User: An exposed loop glycine offers its backbone at this site on the target, a HicB family antitoxin of a type II toxin-antitoxin system from Alphaproteobacteria. How does this 82-residue minibinder meet it?

Target: MSRYVALIDGKAGAYGVVFPGLPGCTAMGTTMDEALANAAEALRDWAEATEESGTKIPAPRPLELLRRDAEVKRALAEGASLATVPLVRETGKPVKANLSIDSGVLAAMDEEARRRNLTRSAFVEMLARTMLTRVA

Starting binder: MKYEEAIRALLKLIEKLGEENKDKKKFKRQKKSLRFFLKNGEYTPSPTTFRFLVTSIADFLEESGFPPSKEVVKNVREIIEE

In silico complex, binder last:
Amino acid sequence: MSRYVALIDGKAGAYGVVFPGLPGCTAMGTTMDEALANAAEALRDWAEATEESGTKIPAPRPLELLRRDAEVKRALAEGASLATVPLVRETGKPVKANLSIDSGVLAAMDEEARRRNLTRSAFVEMLARTMLTRVA
Amino acid sequence: MKYEEAIRALLKLIEKLGEENKDKKKFKRQKKSLRFFLKNGEYTPSPTTFRFLVTSIADFLEESGFPPSKEVVKNVREIIEE
């Protein structure tokens, strides 16, 4: 599973995400978790559009090399963070999954999903995209 | 804010591109991002992170065959490099 490096910057209420080397791949959020979940979606959409145009998706740039890049180092010194965001290919075909989850945890998940206007399934997918992203 | 003129100039250009090339997912997302910046005056990225964002969008427009005008590029560069 390919992981692409993103810069995330901002503060509570307004975060922005950009992927160095992926033109036009940007995301936003009001929390860090929301911005990173949106970044995973943006990366998927970007990759799909790029392939539909007939262009090969570039290989991920290594995090270690990006950390040494002068402009990246400057962004980090100015308060930005790096994250690695997995490219998760969506097939558009949902499948059933049977899960056993503690009833109290599930109730809390459903309450949070409702606050976000998400179905349980959409909430679970959002959590997966968020947790698959690693802040460096 | 200092970045507002640059954001508005890019948003205007992307809206024109979206009309000429129909709404693609890429254009829709870039417009959403720029509108978020304008709506949320509290978004204050570091100058270097903002430069990455602007360059990413400019590169995207150029690769799409619709490079930003020289005036737009000049205004954005002057704001970023101050």

Expert: Every structure and change in binding here is predicted, not measured. The binder's Gln30 and Ser56 hydrogen-bond to that glycine, Gly24. Binder helix 2 also meets target Thr26, Met28 and Asp45, while helix 3 covers target Leu7 and Val18 and reaches Glu78.

User: In the first round, are Q30H, F36I and F52M predicted to impair binding?

Expert: No; predicted binding is left intact. His30 loses glutamine's hydrogen bond to target Gly24, but Ile36 still lies against target Ala14 and Met28, and Met52 against Leu7 and Val18. Preserved hydrophobic cover may explain the tolerance. The starting binder remains the parent sequence, which changes only when a round improves on it.

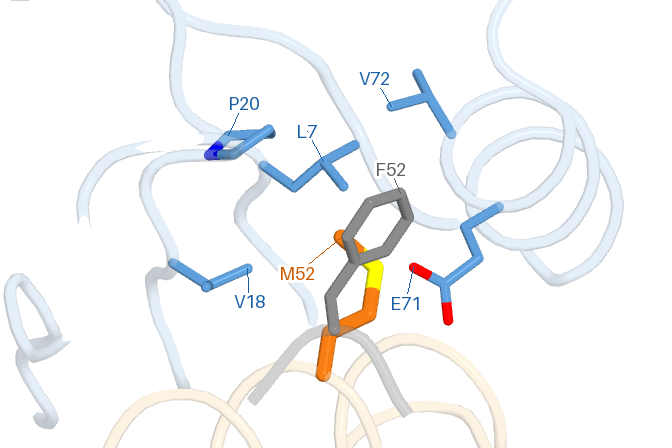
F52M beside target Leu7 and Val18, with the old side chain gray, the new one orange and target residues blue. Throughout, dashed lines are the polar contacts of just the one model drawn; the description keeps to bonds found in a majority of the models.

User: Does the S56A, I57N variant bind less well in the model?

Expert: Yes, less well, and its modelled position is too uncertain to interpret. Alanine lacks the hydroxyl that Ser56 offers target Gly24, while asparagine makes a largely noncontacting position in helix 3 polar. Either could be responsible.

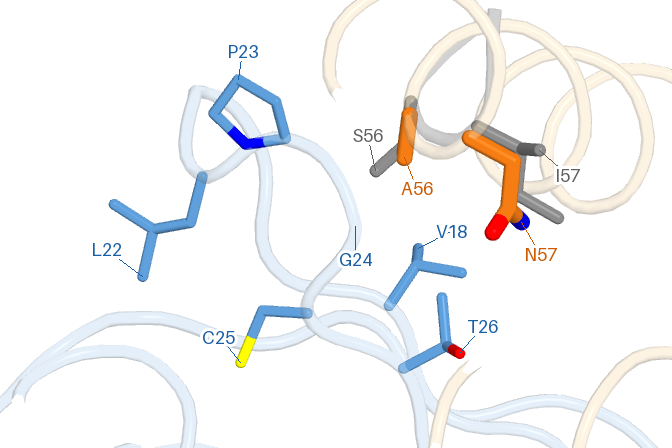
S56A and I57N near target Pro23, Gly24 and Cys25.

User: Does the R29Y, R51F variant show enhanced predicted affinity?

Expert: No, it is predicted to be comparable. Arg29's salt bridge to target Asp45 gives way to a tyrosine that rests on target Ala27, Asn38 and Ala42 and hydrogen-bonds to Glu41. Phe51 removes a positive charge near target Arg74 but makes little contact. Gains and losses may cancel.

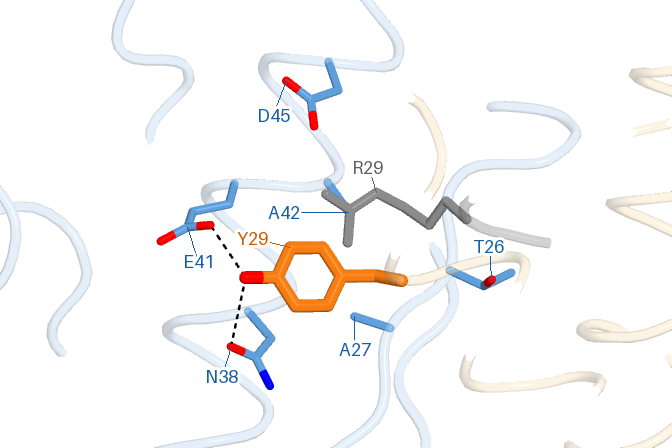
R29Y among target Asn38, Glu41, Ala42 and Asp45.

User: Is T48S expected to impair binding?

Expert: No; modelled binding holds. In helix 3, serine keeps threonine's hydrogen bonds to target Glu78 and its contacts with Arg74 and Ala75, so the methyl group seems dispensable in this parent sequence.

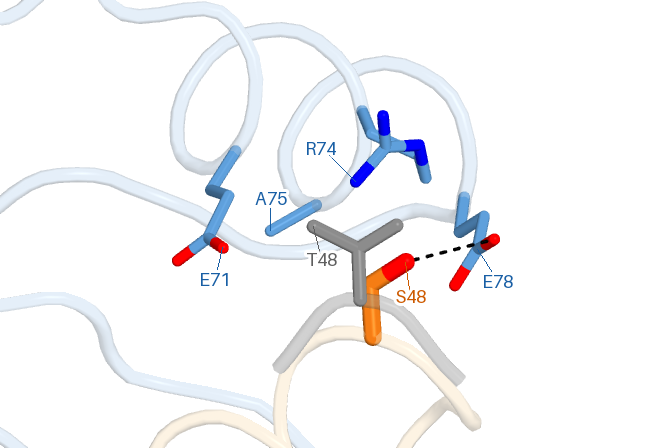
T48S beside target Arg74, Ala75 and Glu78.

User: Is the K25R variant predicted to bind less well?

Expert: No, about as well in the model. This helix 2 replacement conserves the charge, and neither side chain touches the target consistently.

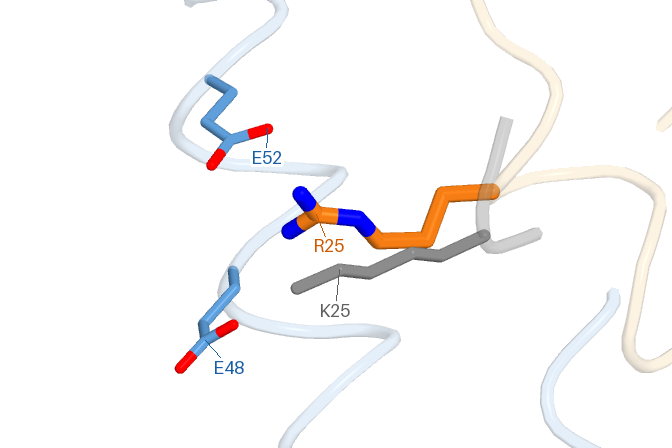
K25R with target Glu48 and Glu52.

User: Do R51Y, S56I and E63R enhance computed affinity?

Expert: No, computed affinity is greatly diminished, and no reliable arrangement emerges. Isoleucine puts branched bulk where serine bonds to target Gly24, a plausible cause. However, Tyr51 and the charge reversal beside target Pro23 also alter helix 3, so the blame cannot be assigned.

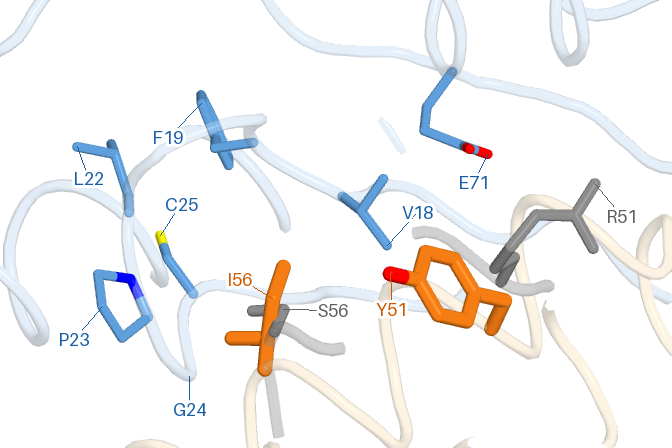
S56I and R51Y with target Val18, Pro23, Gly24 and Glu71.

User: Does E42M impair modelled binding?

Expert: No, it improves predicted binding and joins the parent sequence. In the binder's loop, glutamate only grazes target Lys11, whereas methionine settles against target Gly13. A flexible nonpolar chain may suit the backbone surface that glycine leaves open.

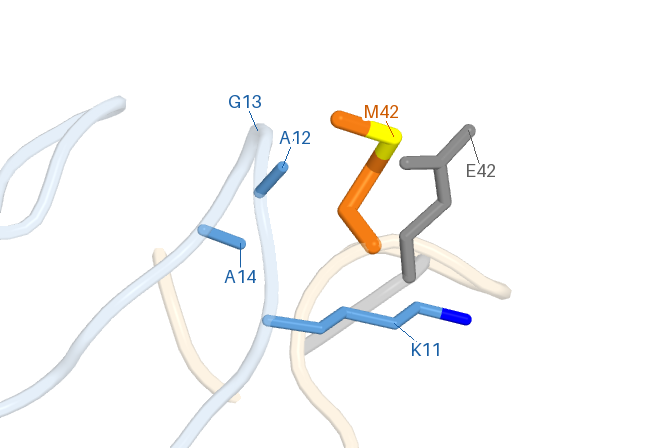
E42M beside target Lys11 and Gly13.

User: Is the S33D, T49H variant expected to bind less well?

Expert: No, it is predicted to bind better, and both replacements carry forward. Asp33 keeps serine's hydrogen bond to target Thr26 and adds one to the Ala27 backbone. His49 trades threonine's bond to target Asp9 for one to the Gly16 backbone, and lies across Leu7, Ile8 and Asp9. Both engage the backbone of target strands, which may explain the gain, though their shares are unknown.

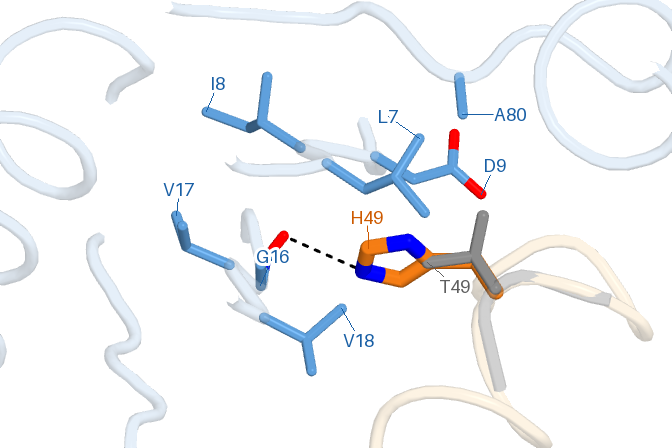
T49H among target Leu7, Ile8, Asp9 and Gly16.

User: Does the S56Y variant show enhanced affinity in the model?

Expert: No, modelled affinity is diminished. Tyrosine leans on target Pro23 and Gly24, but serine's hydrogen bonds to Gly24 disappear and the binder shifts, also breaking Asp33's bond to target Ala27. This spot appears to need a small hydrogen-bonding side chain.

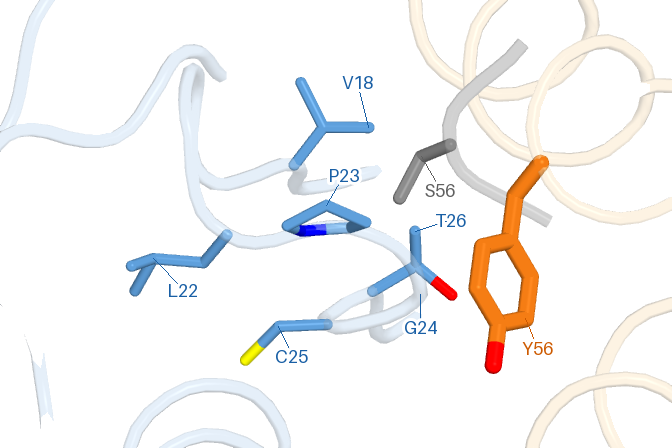
S56Y beside target Pro23 and Gly24.

User: Is F52L predicted to impair binding?

Expert: No, predicted binding improves, and Leu52 is kept. Leucine still covers target Leu7 and Val18, giving up Pro20, Glu71 and Val72 for Ala75. Nearby, binder Thr48 gains packing on target Asp9 and Glu78 as binder Ser46 loses bonds to them. The smaller hydrophobe may let helix 3 seat better.

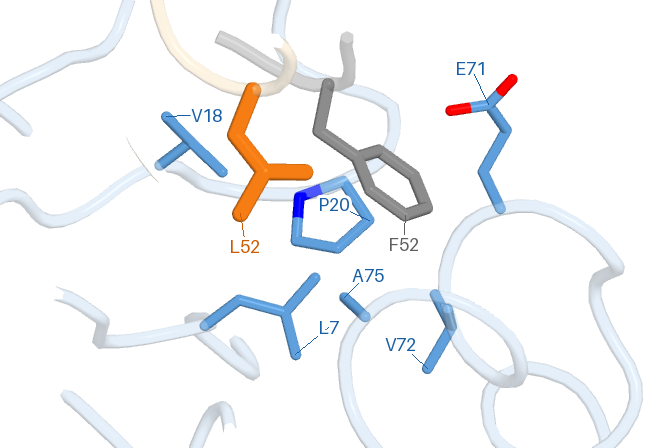
F52L among target Leu7, Val18 and Ala75.

User: Does the T44K variant bind less well in the prediction?

Expert: No, it is expected to bind about as well, so the parent sequence stands. This loop position exchanges packing against target Lys11 for a backbone hydrogen bond to it, apparently an even trade.

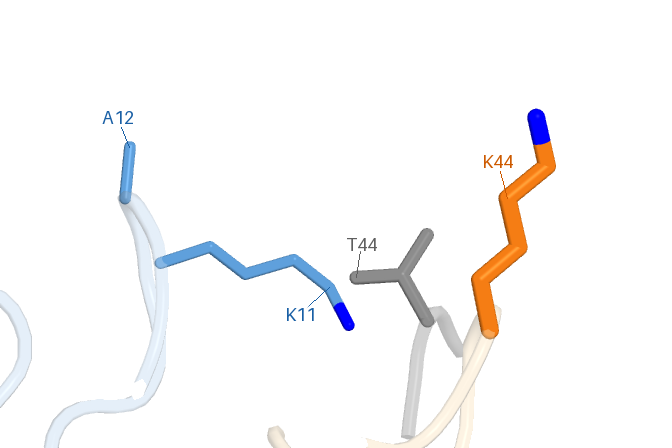
T44K near target Lys11 and Ala12.

User: Do K26I, F37I and T44K together enhance predicted affinity?

Expert: Yes, predicted affinity is enhanced, and all three carry forward. Lys26 has no lasting contact, but Ile26 rests against target Asp45 and Trp46, and binder Lys24 gains a salt bridge to target Glu52. Ile37 loses phenylalanine's contact with target Met28, and position 44 moves from target Lys11 to Ala14. Nonpolar contact with the tryptophan is an attractive explanation, but this round does not isolate it.

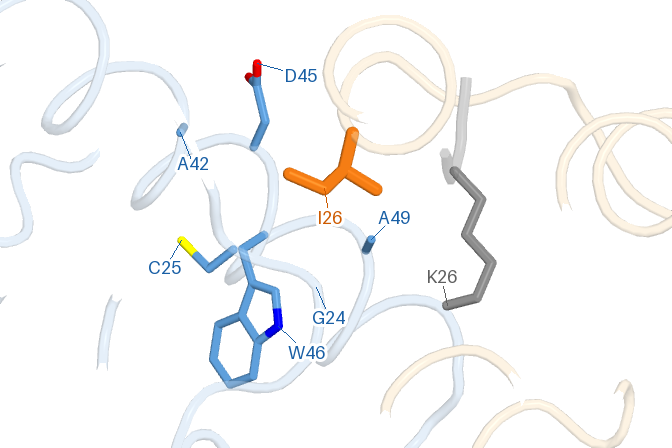
K26I near target Asp45 and Trp46, with the old binder laid onto the new pose.

User: Are K25R, R29S and T48N expected to impair binding?

Expert: Yes, predicted binding is severely impaired, and the binder shifts. Ser29 loses arginine's salt bridges to target Glu41 and Asp45, and Asn48 loses threonine's hydrogen bond to target Glu78. Arg25 pairs with target Glu52, apparently too little to compensate.

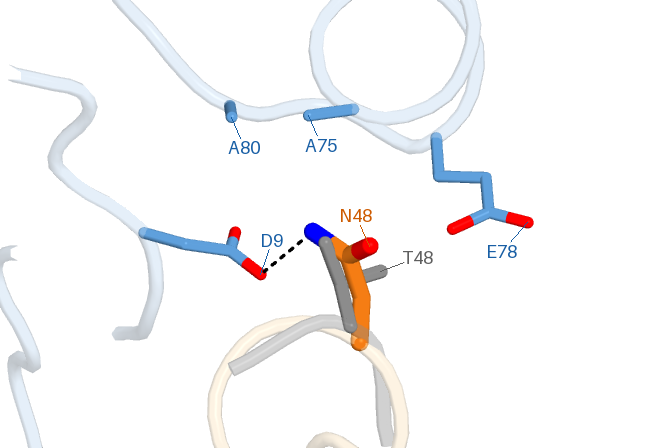
T48N beside target Asp9, Ala75 and Glu78.

User: Does the I26K, D33Q, E63D variant bind less well in the model?

Expert: Yes, it is predicted to bind far less well. Lys26 gives up the packing on target Asp45 and Trp46, and binder Lys24 loses its salt bridge. Gln33 still bonds to target Thr26 but leaves Ala27, while the shorter Asp63 scarcely reaches target Pro23. Several losses may add up.

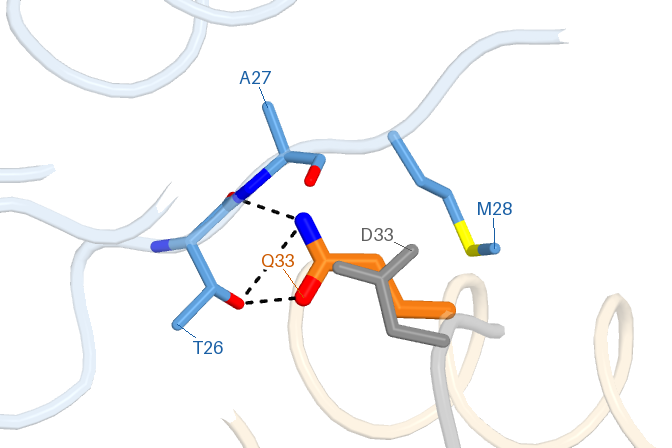
D33Q beside target Thr26, Ala27 and Met28.

User: Does the P45L, T48S variant show enhanced computed affinity?

Expert: No, computed affinity is diminished. Pro45 fits against target Ala14, Tyr15 and Met28, which leucine only brushes. Ser48 keeps bonding to target Glu78 but loses packing on it and on Asp9. Proline's rigidity may help shape the binder's loop, though either replacement could cause the decline.

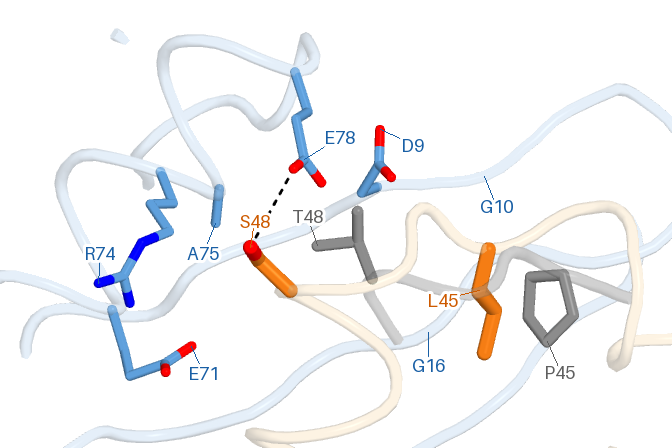
P45L and T48S with target Asp9, Gly16, Arg74 and Glu78.

User: Does R29N impair predicted binding?

Expert: Yes, predicted binding is impaired. Asparagine hydrogen-bonds to target Asp45, but lacks arginine's salt bridges to Glu41 and Asp45 and its packing on Ala27 and Ala42. Since tyrosine is tolerated in an earlier combination, reach may matter as well as charge.

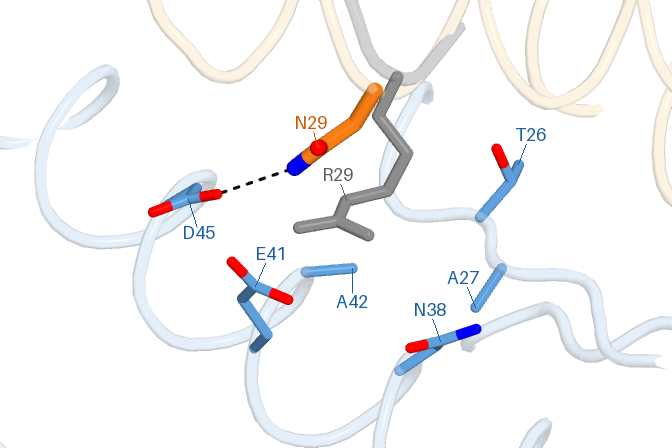
R29N among target Ala27, Glu41, Ala42 and Asp45.

User: Is the Y43D variant predicted to bind less well?

Expert: Yes, far less well in the model. Neither loop residue holds a contact with the target here, so direct contacts do not explain it. The binder shifts, separating its Lys24 from target Glu52 and its Ile26 from target Trp46. Tyrosine may support the binder's own structure.

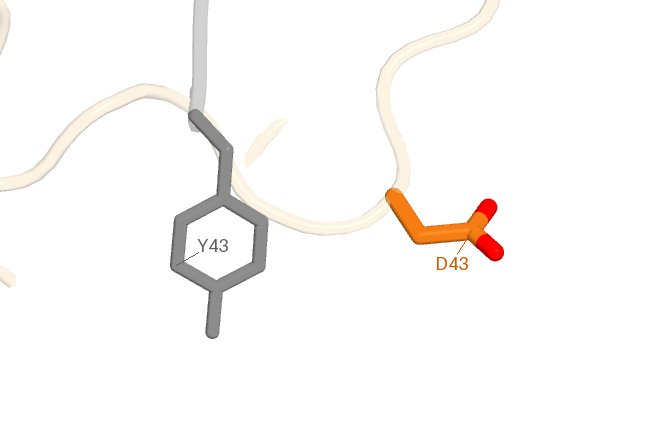
Y43D with the old binder laid onto the new pose and no target residue close enough to draw.

User: Does T48S alone enhance modelled affinity over the current parent sequence?

Expert: No, modelled affinity is diminished. Serine makes the same contacts as in its earlier, neutral round, but threonine now also packs against target Asp9 and Glu78, so its methyl group may have more to contribute. A replacement's effect can depend on its neighbours.

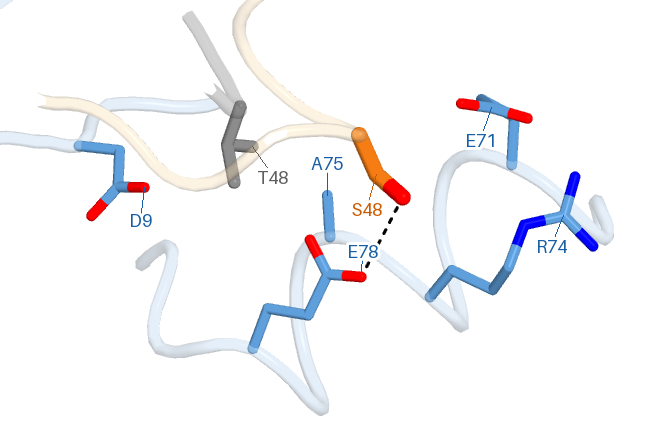
T48S among target Asp9, Arg74, Ala75 and Glu78.

User: Is K24A expected to impair binding?

Expert: Yes, predicted binding falls sharply. From the loop before helix 2, Lys24 touches target Ala49 and forms a salt bridge with Glu52. Alanine does neither, suggesting that the long, charged chain secures this edge of the interface.

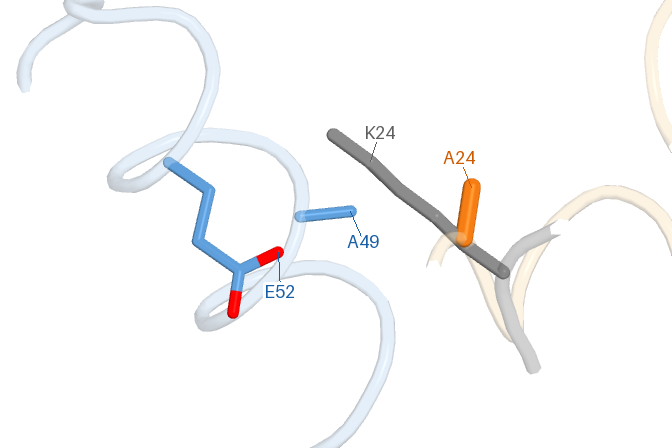
K24A beside target Ala49 and Glu52.

User: Which design comes out best?

Expert: The one carrying K26I, S33D, F37I, E42M, T44K, T49H and F52L. It is predicted to bind far better than the start, with a confidently modelled interface.

Final binder: MKYEEAIRALLKLIEKLGEENKDKKIFKRQKKDLRFILKNGMYKPSPTHFRLLVTSIADFLEESGFPPSKEVVKNVREIIEE

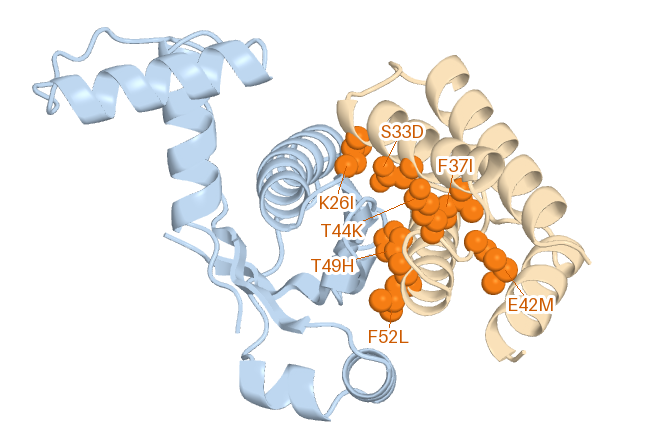
The whole final complex, with the target pale blue, the binder pale orange and side chains that differ from the start as orange spheres.

User: What does this target want from a binder?

Expert: Along the target's acidic helix, the predictions favor long, positive side chains at binder positions 24 and 29, with nonpolar Ile26 between them against target Trp46. On the strands, they favor the binder's Asp33 and His49, tested as a pair, and leucine over phenylalanine at 52, facing target Leu7 and Val18. They also favor the binder's small Ser56 bonding to target Gly24, Thr48 bonding to target Glu78, and a loop with Met42, Tyr43 and possibly Pro45.

They disfavor bulk at binder position 56, short side chains at 24 or 29, aspartate at 43, and serine at 48 once threonine packs closely there.